Designing a nanobody against a histidine-containing phosphotransfer protein

The target is a histidine-containing phosphotransfer protein from Moraceae.

Target sequence: MEPNSTDPLREQLAIMRNSLLDEKMLDIHFRLLETLELENKEKPNFVEDTMNMYFESSAEKIAIFEDALENPPSDFSDLKRHIYQFKGSSGSVGAIKVMNEVVRLIECIDKGDIEGAKIVVQHIKKERDTLEGRLEPYFQVSFRSNYQKSIFDSLY

Starting nanobody, numbered sequentially like the target: EVQLVESGGGLVQTGGSLRLSCTASGSLSIFSRMGWYRQVPGTQYELVAGISSRGYTNYEDSVKGRFTISRDNAKNTLYLQMNSLKPEDTGMYYCAGIEPFQGDPSWGQGTQVTVSS

A model of the two together, with the target as the first chain:
């Protein structure tokens, strides 16, 4: 194993990630994703791929929430299942600000506060979109670091 | 299995322009990232330009301002517009696509670009 802690791109990635951790945009679960990527050379884009899957899934969940709140069902059990699934996925990738808003959504649904729930869904959208935008520069640097090396390895 | 086929290479004089195309046999949406690489035979491959599934681009320093990567998802085609070409741009140009959670990129067969003085 040859750790490359003096690689300027890896140092830049650490600075960017630590900034996101300090701002509470991400938590330690994101660091676990980074560790898994480093341990699995066959999936050099694991963090980006996992986060893209999370963002795609989160967009689908938000659409479900918006539709249900505009056409409230008589039984919220199916909506709550989707909300808990989203809480779980947000937690597993370290999207802590999104997860915290999802907890507030659960509270609104439990109280029957539909208008409050609509407001919280918009906060969820904003936090999700902000995180996606903040991670894009990180992924640009990560891609440069990984694929310069990966292409050379595949040629040998 | 999605296949990538490059076209648009050729012989061009210094200062000229070329537009490379990379047509996929399926949807470009399966790729999390796509890019153009180039190689002079016997040397290392160089990432020239990349584009993410969200449209963010990156460029090798020597081509910034001269080359533009873009894609047309409706035509399943990736483009590289190359302007103000220089002899050092000569090489074999390859289109590459990276699927989520895959280790190896999908590669085309390449198209030759030759820039004469």
């Amino acid at each position: 194993m040859e750790p490359n802690s003096t690689d300027p791109l890896r140092e830049q990635l650490a600075i960017m990630r630590n900034s996101l951790l300090d701002e509470k945009m991400l938590d330690i679960h994101f660091r676990l994703l980074e560790t898994l990527e480093l341990e699995n050379k066959e999936k050099p884009n694991f963090v980006e791929d996992t986060m893209n899957m999370y963002f795609e899934s989160s967009a689908e969940k938000i659409a479900i929430f918006e539709d249900a709140l505009e056409n409230p069902p008589s039984d919220f059990s199916d909506l709550k299942r989707h909300i808990y699934q989203f809480k779980g996925s947000s937690g597993s990738v370290g999207a802590i600000k999104v997860m915290n808003e999802v907890v507030r959504l659960i509270e609104c649904i439990d109280k029957g506060d539909i208008e409050g729930a609509k407001i919280v869904v918009q906060h969820i959208k904003k936090e999700r979109d902000t995180l996606e935008g903040r991670l894009e520069p990180y992924f640009q640097v990560s891609f440069r670091s990984n694929y310069q090396k990966s292409i050379f390895d595949s040629l040998y | 299995e999605v296949q990538l086929v490059e076209s648009g290479g050729g012989l061009v004089q210094t200062g000229g322009s070329l537009r490379l195309s990379c047509t996929a046999s399926g949807s470009l949406s399966i790729f999390s990232r796509m890019g153009w690489y180039r190689q002079v035979p016997g040397t290392q491959y160089e990432l020239v330009a990349g584009i993410s599934s969200r449209g963010y681009t990156n460029y090798e320093d020597s081509v910034k301002g001269r080359f533009t990567i873009s894609r047309d998802n409706a035509k399943n085609t990736l483009y590289l517009q190359m302007n103000s070409l220089k002899p050092e741009d000569t090489g074999m140009y390859y289109c590459a696509g990276i699927e989520p959670f895959q280790g190896d990129p999908s590669w085309g067969q390449g198209t030759q670009v030759t820039v004469s003085s």

All structures and binding effects here are predicted by computation, not measured.

The starting binder is our first template. Its R33 pairs with target E48, R54 bonds to target N52 and E132, N58 grazes the target, and P105 has no stable contact. Does binding get better or worse with R to N at position 33, R to L at 54, N to D at 58 and P to I at 105?

Result: Worse, most likely, with no reliable pose. Losing two salt bridges may be responsible, though the mutations are not tested separately.

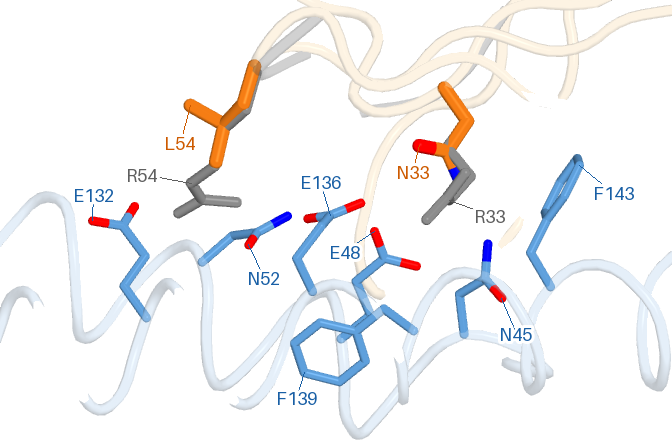
Mutations at 33 and 54 overlaid on the template's pose near target E48, N52 and E132, with old side chains gray, new ones orange and target residues blue. Throughout, dashed lines are the polar contacts of just the one model drawn; the text counts only contacts that most of the models share.

Binder P100 rests against target D49. How does P to Y at position 100 look?

Result: Unremarkable, with predicted binding about unchanged. Tyrosine touches the same residue, so its extra bulk apparently adds little.

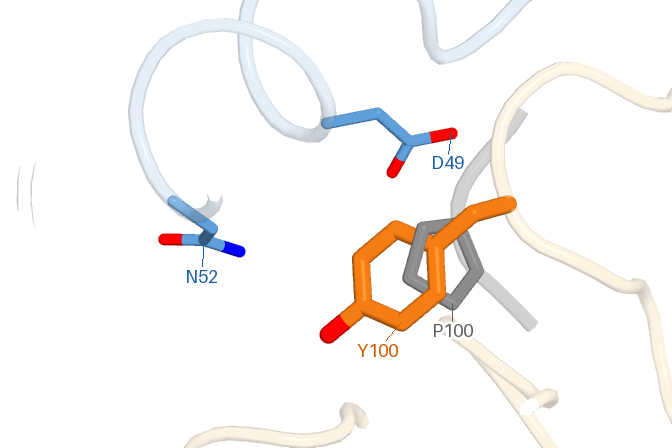
P to Y at 100, with target D49 and N52.

Binder F101 lies against target F46, D49, T50 and M53, and I98 against target Y147. If we introduce F to Y at position 101, I to N at 98, R to N at 54 and N to S at 58, should we expect improvement?

Result: No, expect no meaningful change. The pose shifts, Y101 keeps similar packing and hydrogen-bonds to target T50, and N98 bonds to target N45 and Y147. These gains may offset the salt bridge lost at 54.

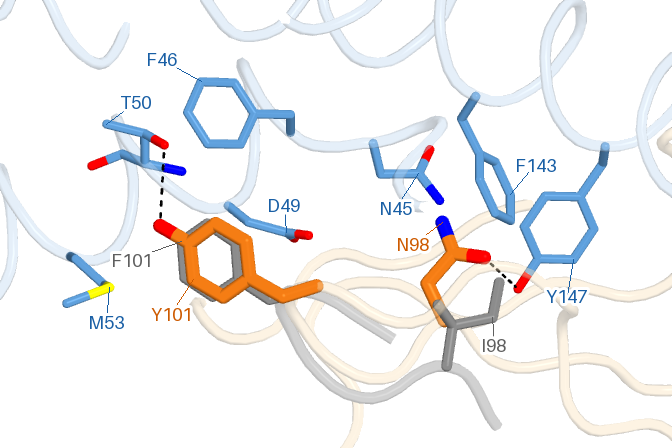
Mutations at 101 and 98, with target N45, F46, T50 and Y147.

Is F to S at position 101, the ring against target F46 and M53, a help, a hindrance or neither?

Result: A predicted hindrance, leaving no dependable pose. Serine is probably too small and polar to cover this patch.

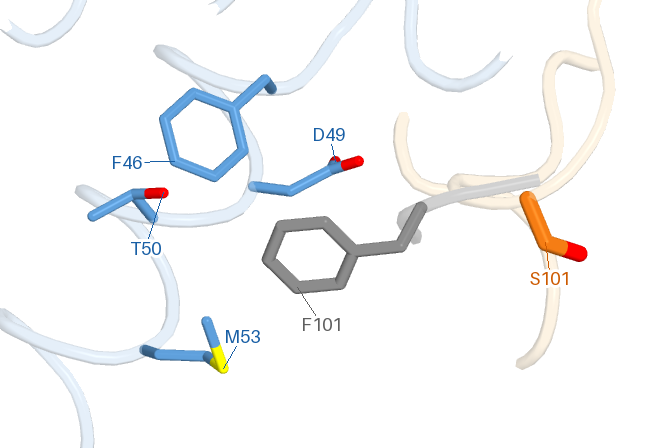
F to S at 101, with target F46, D49, T50 and M53.

Binder Y56 leans on target E136, R54 pairs with target E132, and S32 and T57 only brush the target. Does binding go down after S to N at position 32, R to H at 54, Y to N at 56 and T to H at 57?

Result: Yes, it is predicted to fall sharply, and the pose is uncertain. Giving up both charge and packing in the CDR2 loop is a plausible cause.

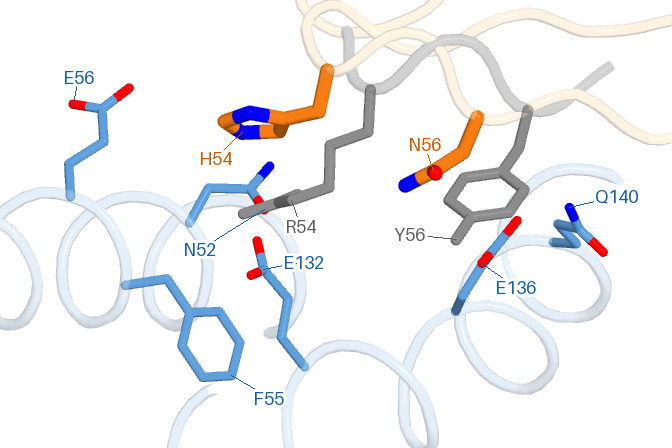
Mutations at 54 and 56, with target N52, E132 and E136.

Does binding get better or worse with F to I at position 101, which puts another hydrophobic side chain by target F46 and M53?

Result: Worse, most likely, and no convincing pose emerges. Greasiness alone seems insufficient: branched isoleucine lacks the ring's reach and flat face.

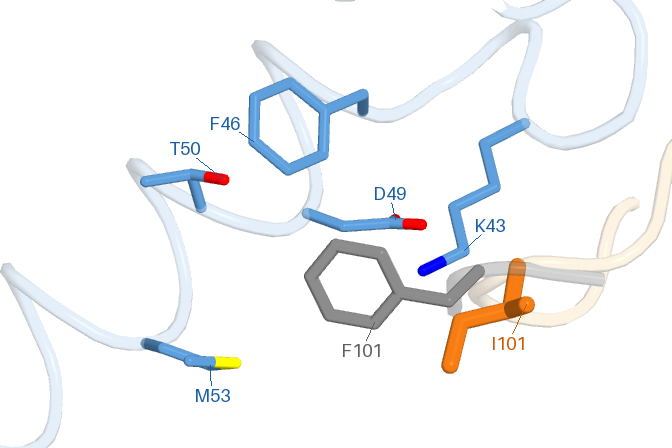
F to I at 101, with target F46, T50 and M53.

Binder E99 skims target D49, beside F101, while R54 and Y56 hold target E132 and E136. How do R to Y at position 54, Y to H at 56, E to R at 99 and F to R at 101 look together?

Result: Very poor; predicted binding deteriorates greatly, with no trustworthy pose. Arginines might suit the acidic surface, but two contact regions are probably disrupted at once.

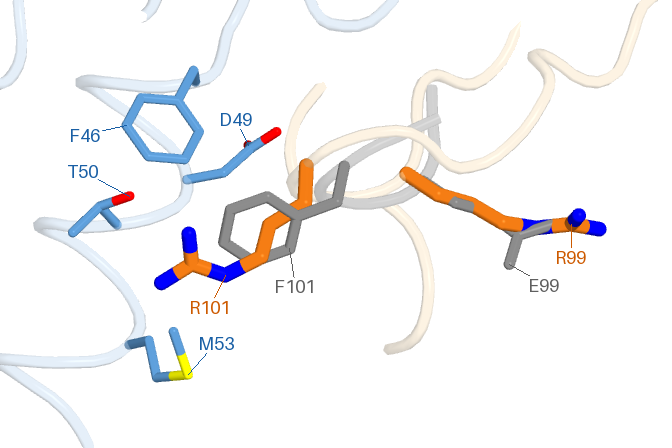
Mutations at 99 and 101 overlaid on the template's pose, near target F46, D49 and M53.

Binder G103 makes a backbone hydrogen bond with target E42, and I98 touches target Y147. Should we expect improvement from N to F at position 58, I to F at 98, F to R at 101 and G to H at 103?

Result: No, expect a steep decline and no settled pose. Losing the ring at 101 is a suspect, although the added bulk elsewhere could contribute.

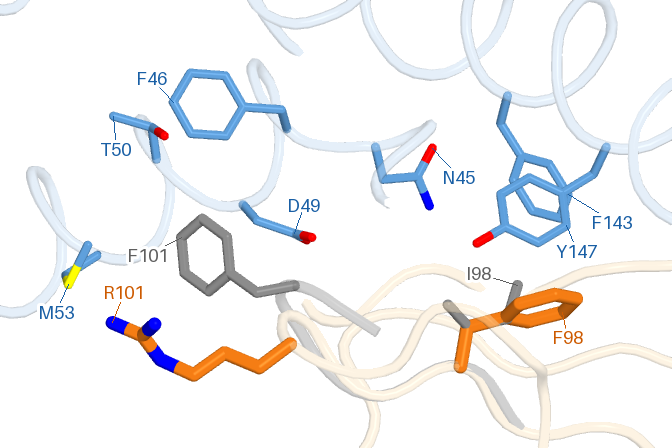
Mutations at 98 and 101 overlaid on the template's pose, near target F46, M53 and Y147.

What is your verdict on G to N at position 103, where only the backbone meets target E42?

Result: A predicted help, and this design becomes the template. Asparagine packs against target E42 and P44, perhaps supplying surface that glycine lacks.

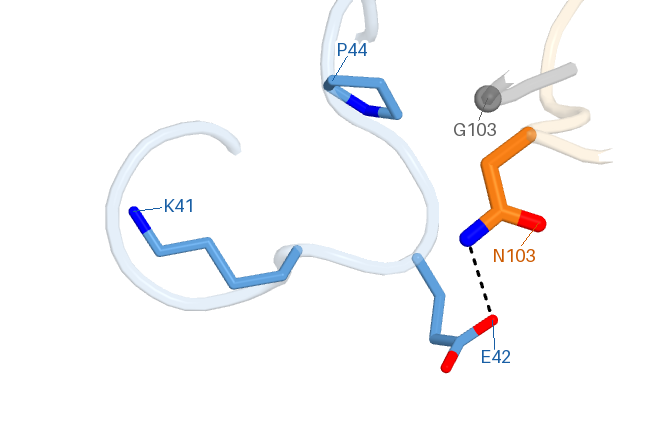
G to N at 103, with target K41, E42 and P44.

In this template, Y56 bonds to the backbone of target E136 and touches target F139 and Q140. Binder I98 has no stable contact, and P100 meets target D49. Does binding go down after Y to F at position 56, I to V at 98, P to R at 100 and N back to G at 103?

Result: No, it is predicted to go up, and all four mutations carry forward. In a shifted pose, F56 lies on target E132 and E136, and V98 meets target F143, Y147 and I151. Binder R100 and R33 gain salt bridges to target E56 and E136, respectively. Better packing and charge pairing may both help, but no single mutation can be credited.

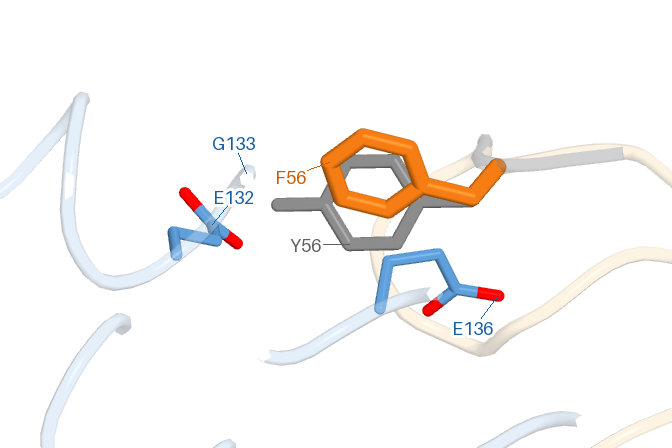
Y to F at 56, with the old binder overlaid on the new pose, near target E132, G133 and E136.

The backbone of binder G103 now bonds to target Y147. Is binding better or worse with G to V at position 103?

Result: Most likely neither, so the template stays. Valine keeps that bond and touches target P44, suggesting that a side chain is optional in this pose.

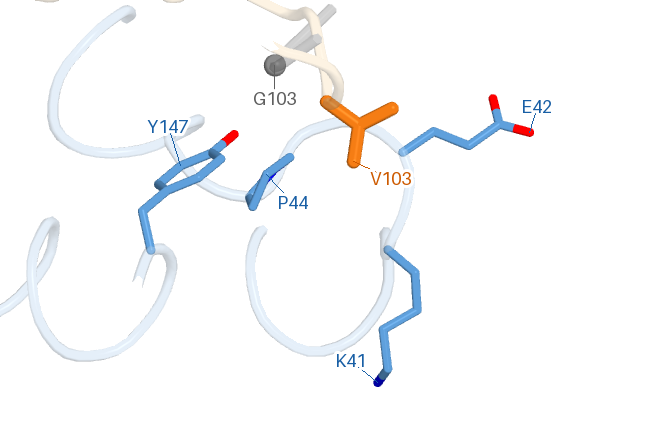
G to V at 103, with target E42, P44 and Y147.

Binder S32 now hydrogen-bonds to target N45 and D49, T57 grazes target Q140, and both F56 and F101 keep their packing. How do S to D at position 32, F to Y at 56, T to F at 57 and F to H at 101 look?

Result: Very poor; predicted binding drops heavily, without a credible pose. Aspartate may repel target D49, and the smaller, polar histidine may fit badly at 101.

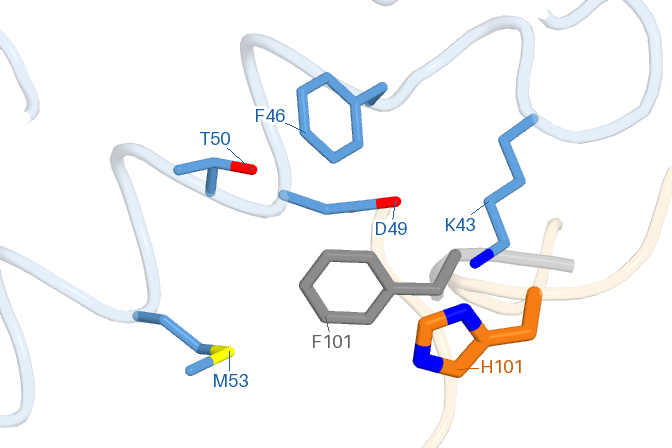
F to H at 101 overlaid on the template's pose, near target F46, D49 and M53.

Binder F56 covers target E132 and E136. If we introduce F to W at position 56, should the binder improve?

Result: No, expect a decline. Tryptophan lies on target E136, F139 and Q140, and the pose shifts, costing binder R33 its salt bridge to E136 and binder S32 its bond to target D49. The larger ring seems to push the binder out of register.

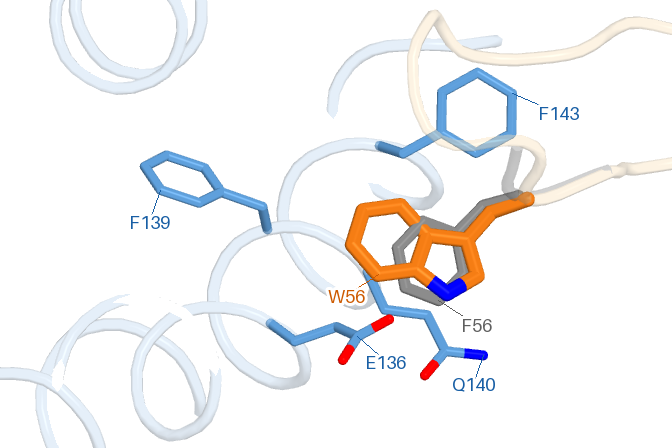
F to W at 56, with the old binder overlaid on the new pose, near target E136, F139 and Q140.

Binder G50 has no lasting target contact. Is G to D at position 50 a help, a hindrance or neither?

Result: A predicted help, giving a new template. Aspartate packs against target F143 and forms a salt bridge with target R144, probably exploiting a positive spot on a largely acidic face.

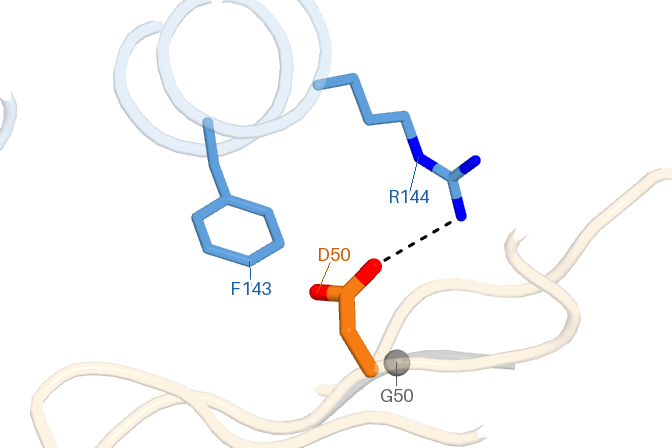
G to D at 50, with target F143 and R144.

Binder R100 touches target D49 and pairs with target E56, while I30 makes no stable contact. Does binding go down after I to T at position 30 and R to F at 100?

Result: No, it is predicted to rise, and both mutations are kept. F100 rests on target D49, T30 still has no steady partner, and binder R54 takes over the salt bridge to target E56. That handover may cushion the lost charge, but the contacts do not clearly explain the gain.

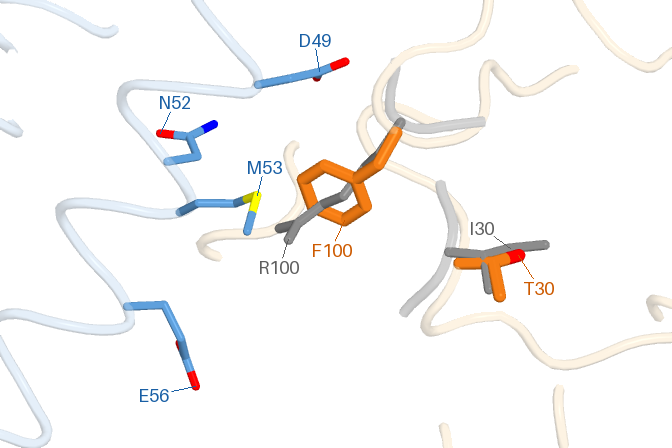
Mutations at 30 and 100, with target D49, N52, M53 and E56.

This last design is the best overall, with a confidently modelled interface and far better predicted binding than the start. It carries T30, D50, F56, V98 and F100.

Final sequence: EVQLVESGGGLVQTGGSLRLSCTASGSLSTFSRMGWYRQVPGTQYELVADISSRGFTNYEDSVKGRFTISRDNAKNTLYLQMNSLKPEDTGMYYCAGVEFFQGDPSWGQGTQVTVSS

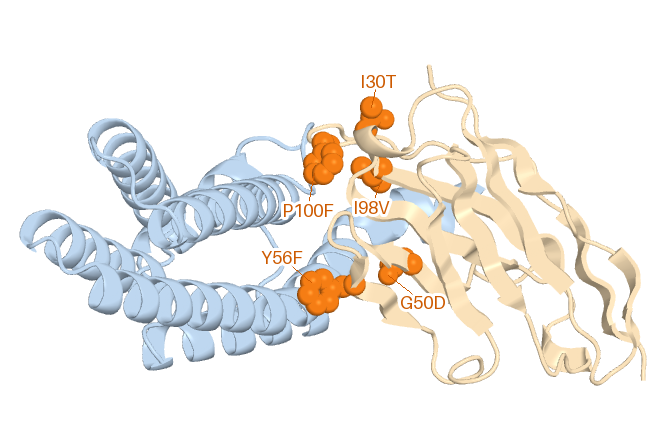
The final complex, with the target pale blue, the binder pale orange and side chains that differ from the start as orange spheres.

The predictions favor, above all, a six-membered aromatic ring at binder position 101, covering target F46, D49, T50 and M53. The best design also uses arginines at 33 and 54 to pair with target E48, E56, E132 and E136, a small hydrogen-bonding serine at 32, and phenylalanine at 56. Binder V98, P105 and the framework residues Y37, Y45 and W107 cover the hydrophobic stretch from target F143 to L155. Aspartate is favored at 50, although its bridge to target R144 is not among the final design's main contacts. Positions 100 and 103 accept several side chains. The predictions argue against serine or isoleucine at 101, tryptophan at 56 and, more tentatively, removing both arginines together.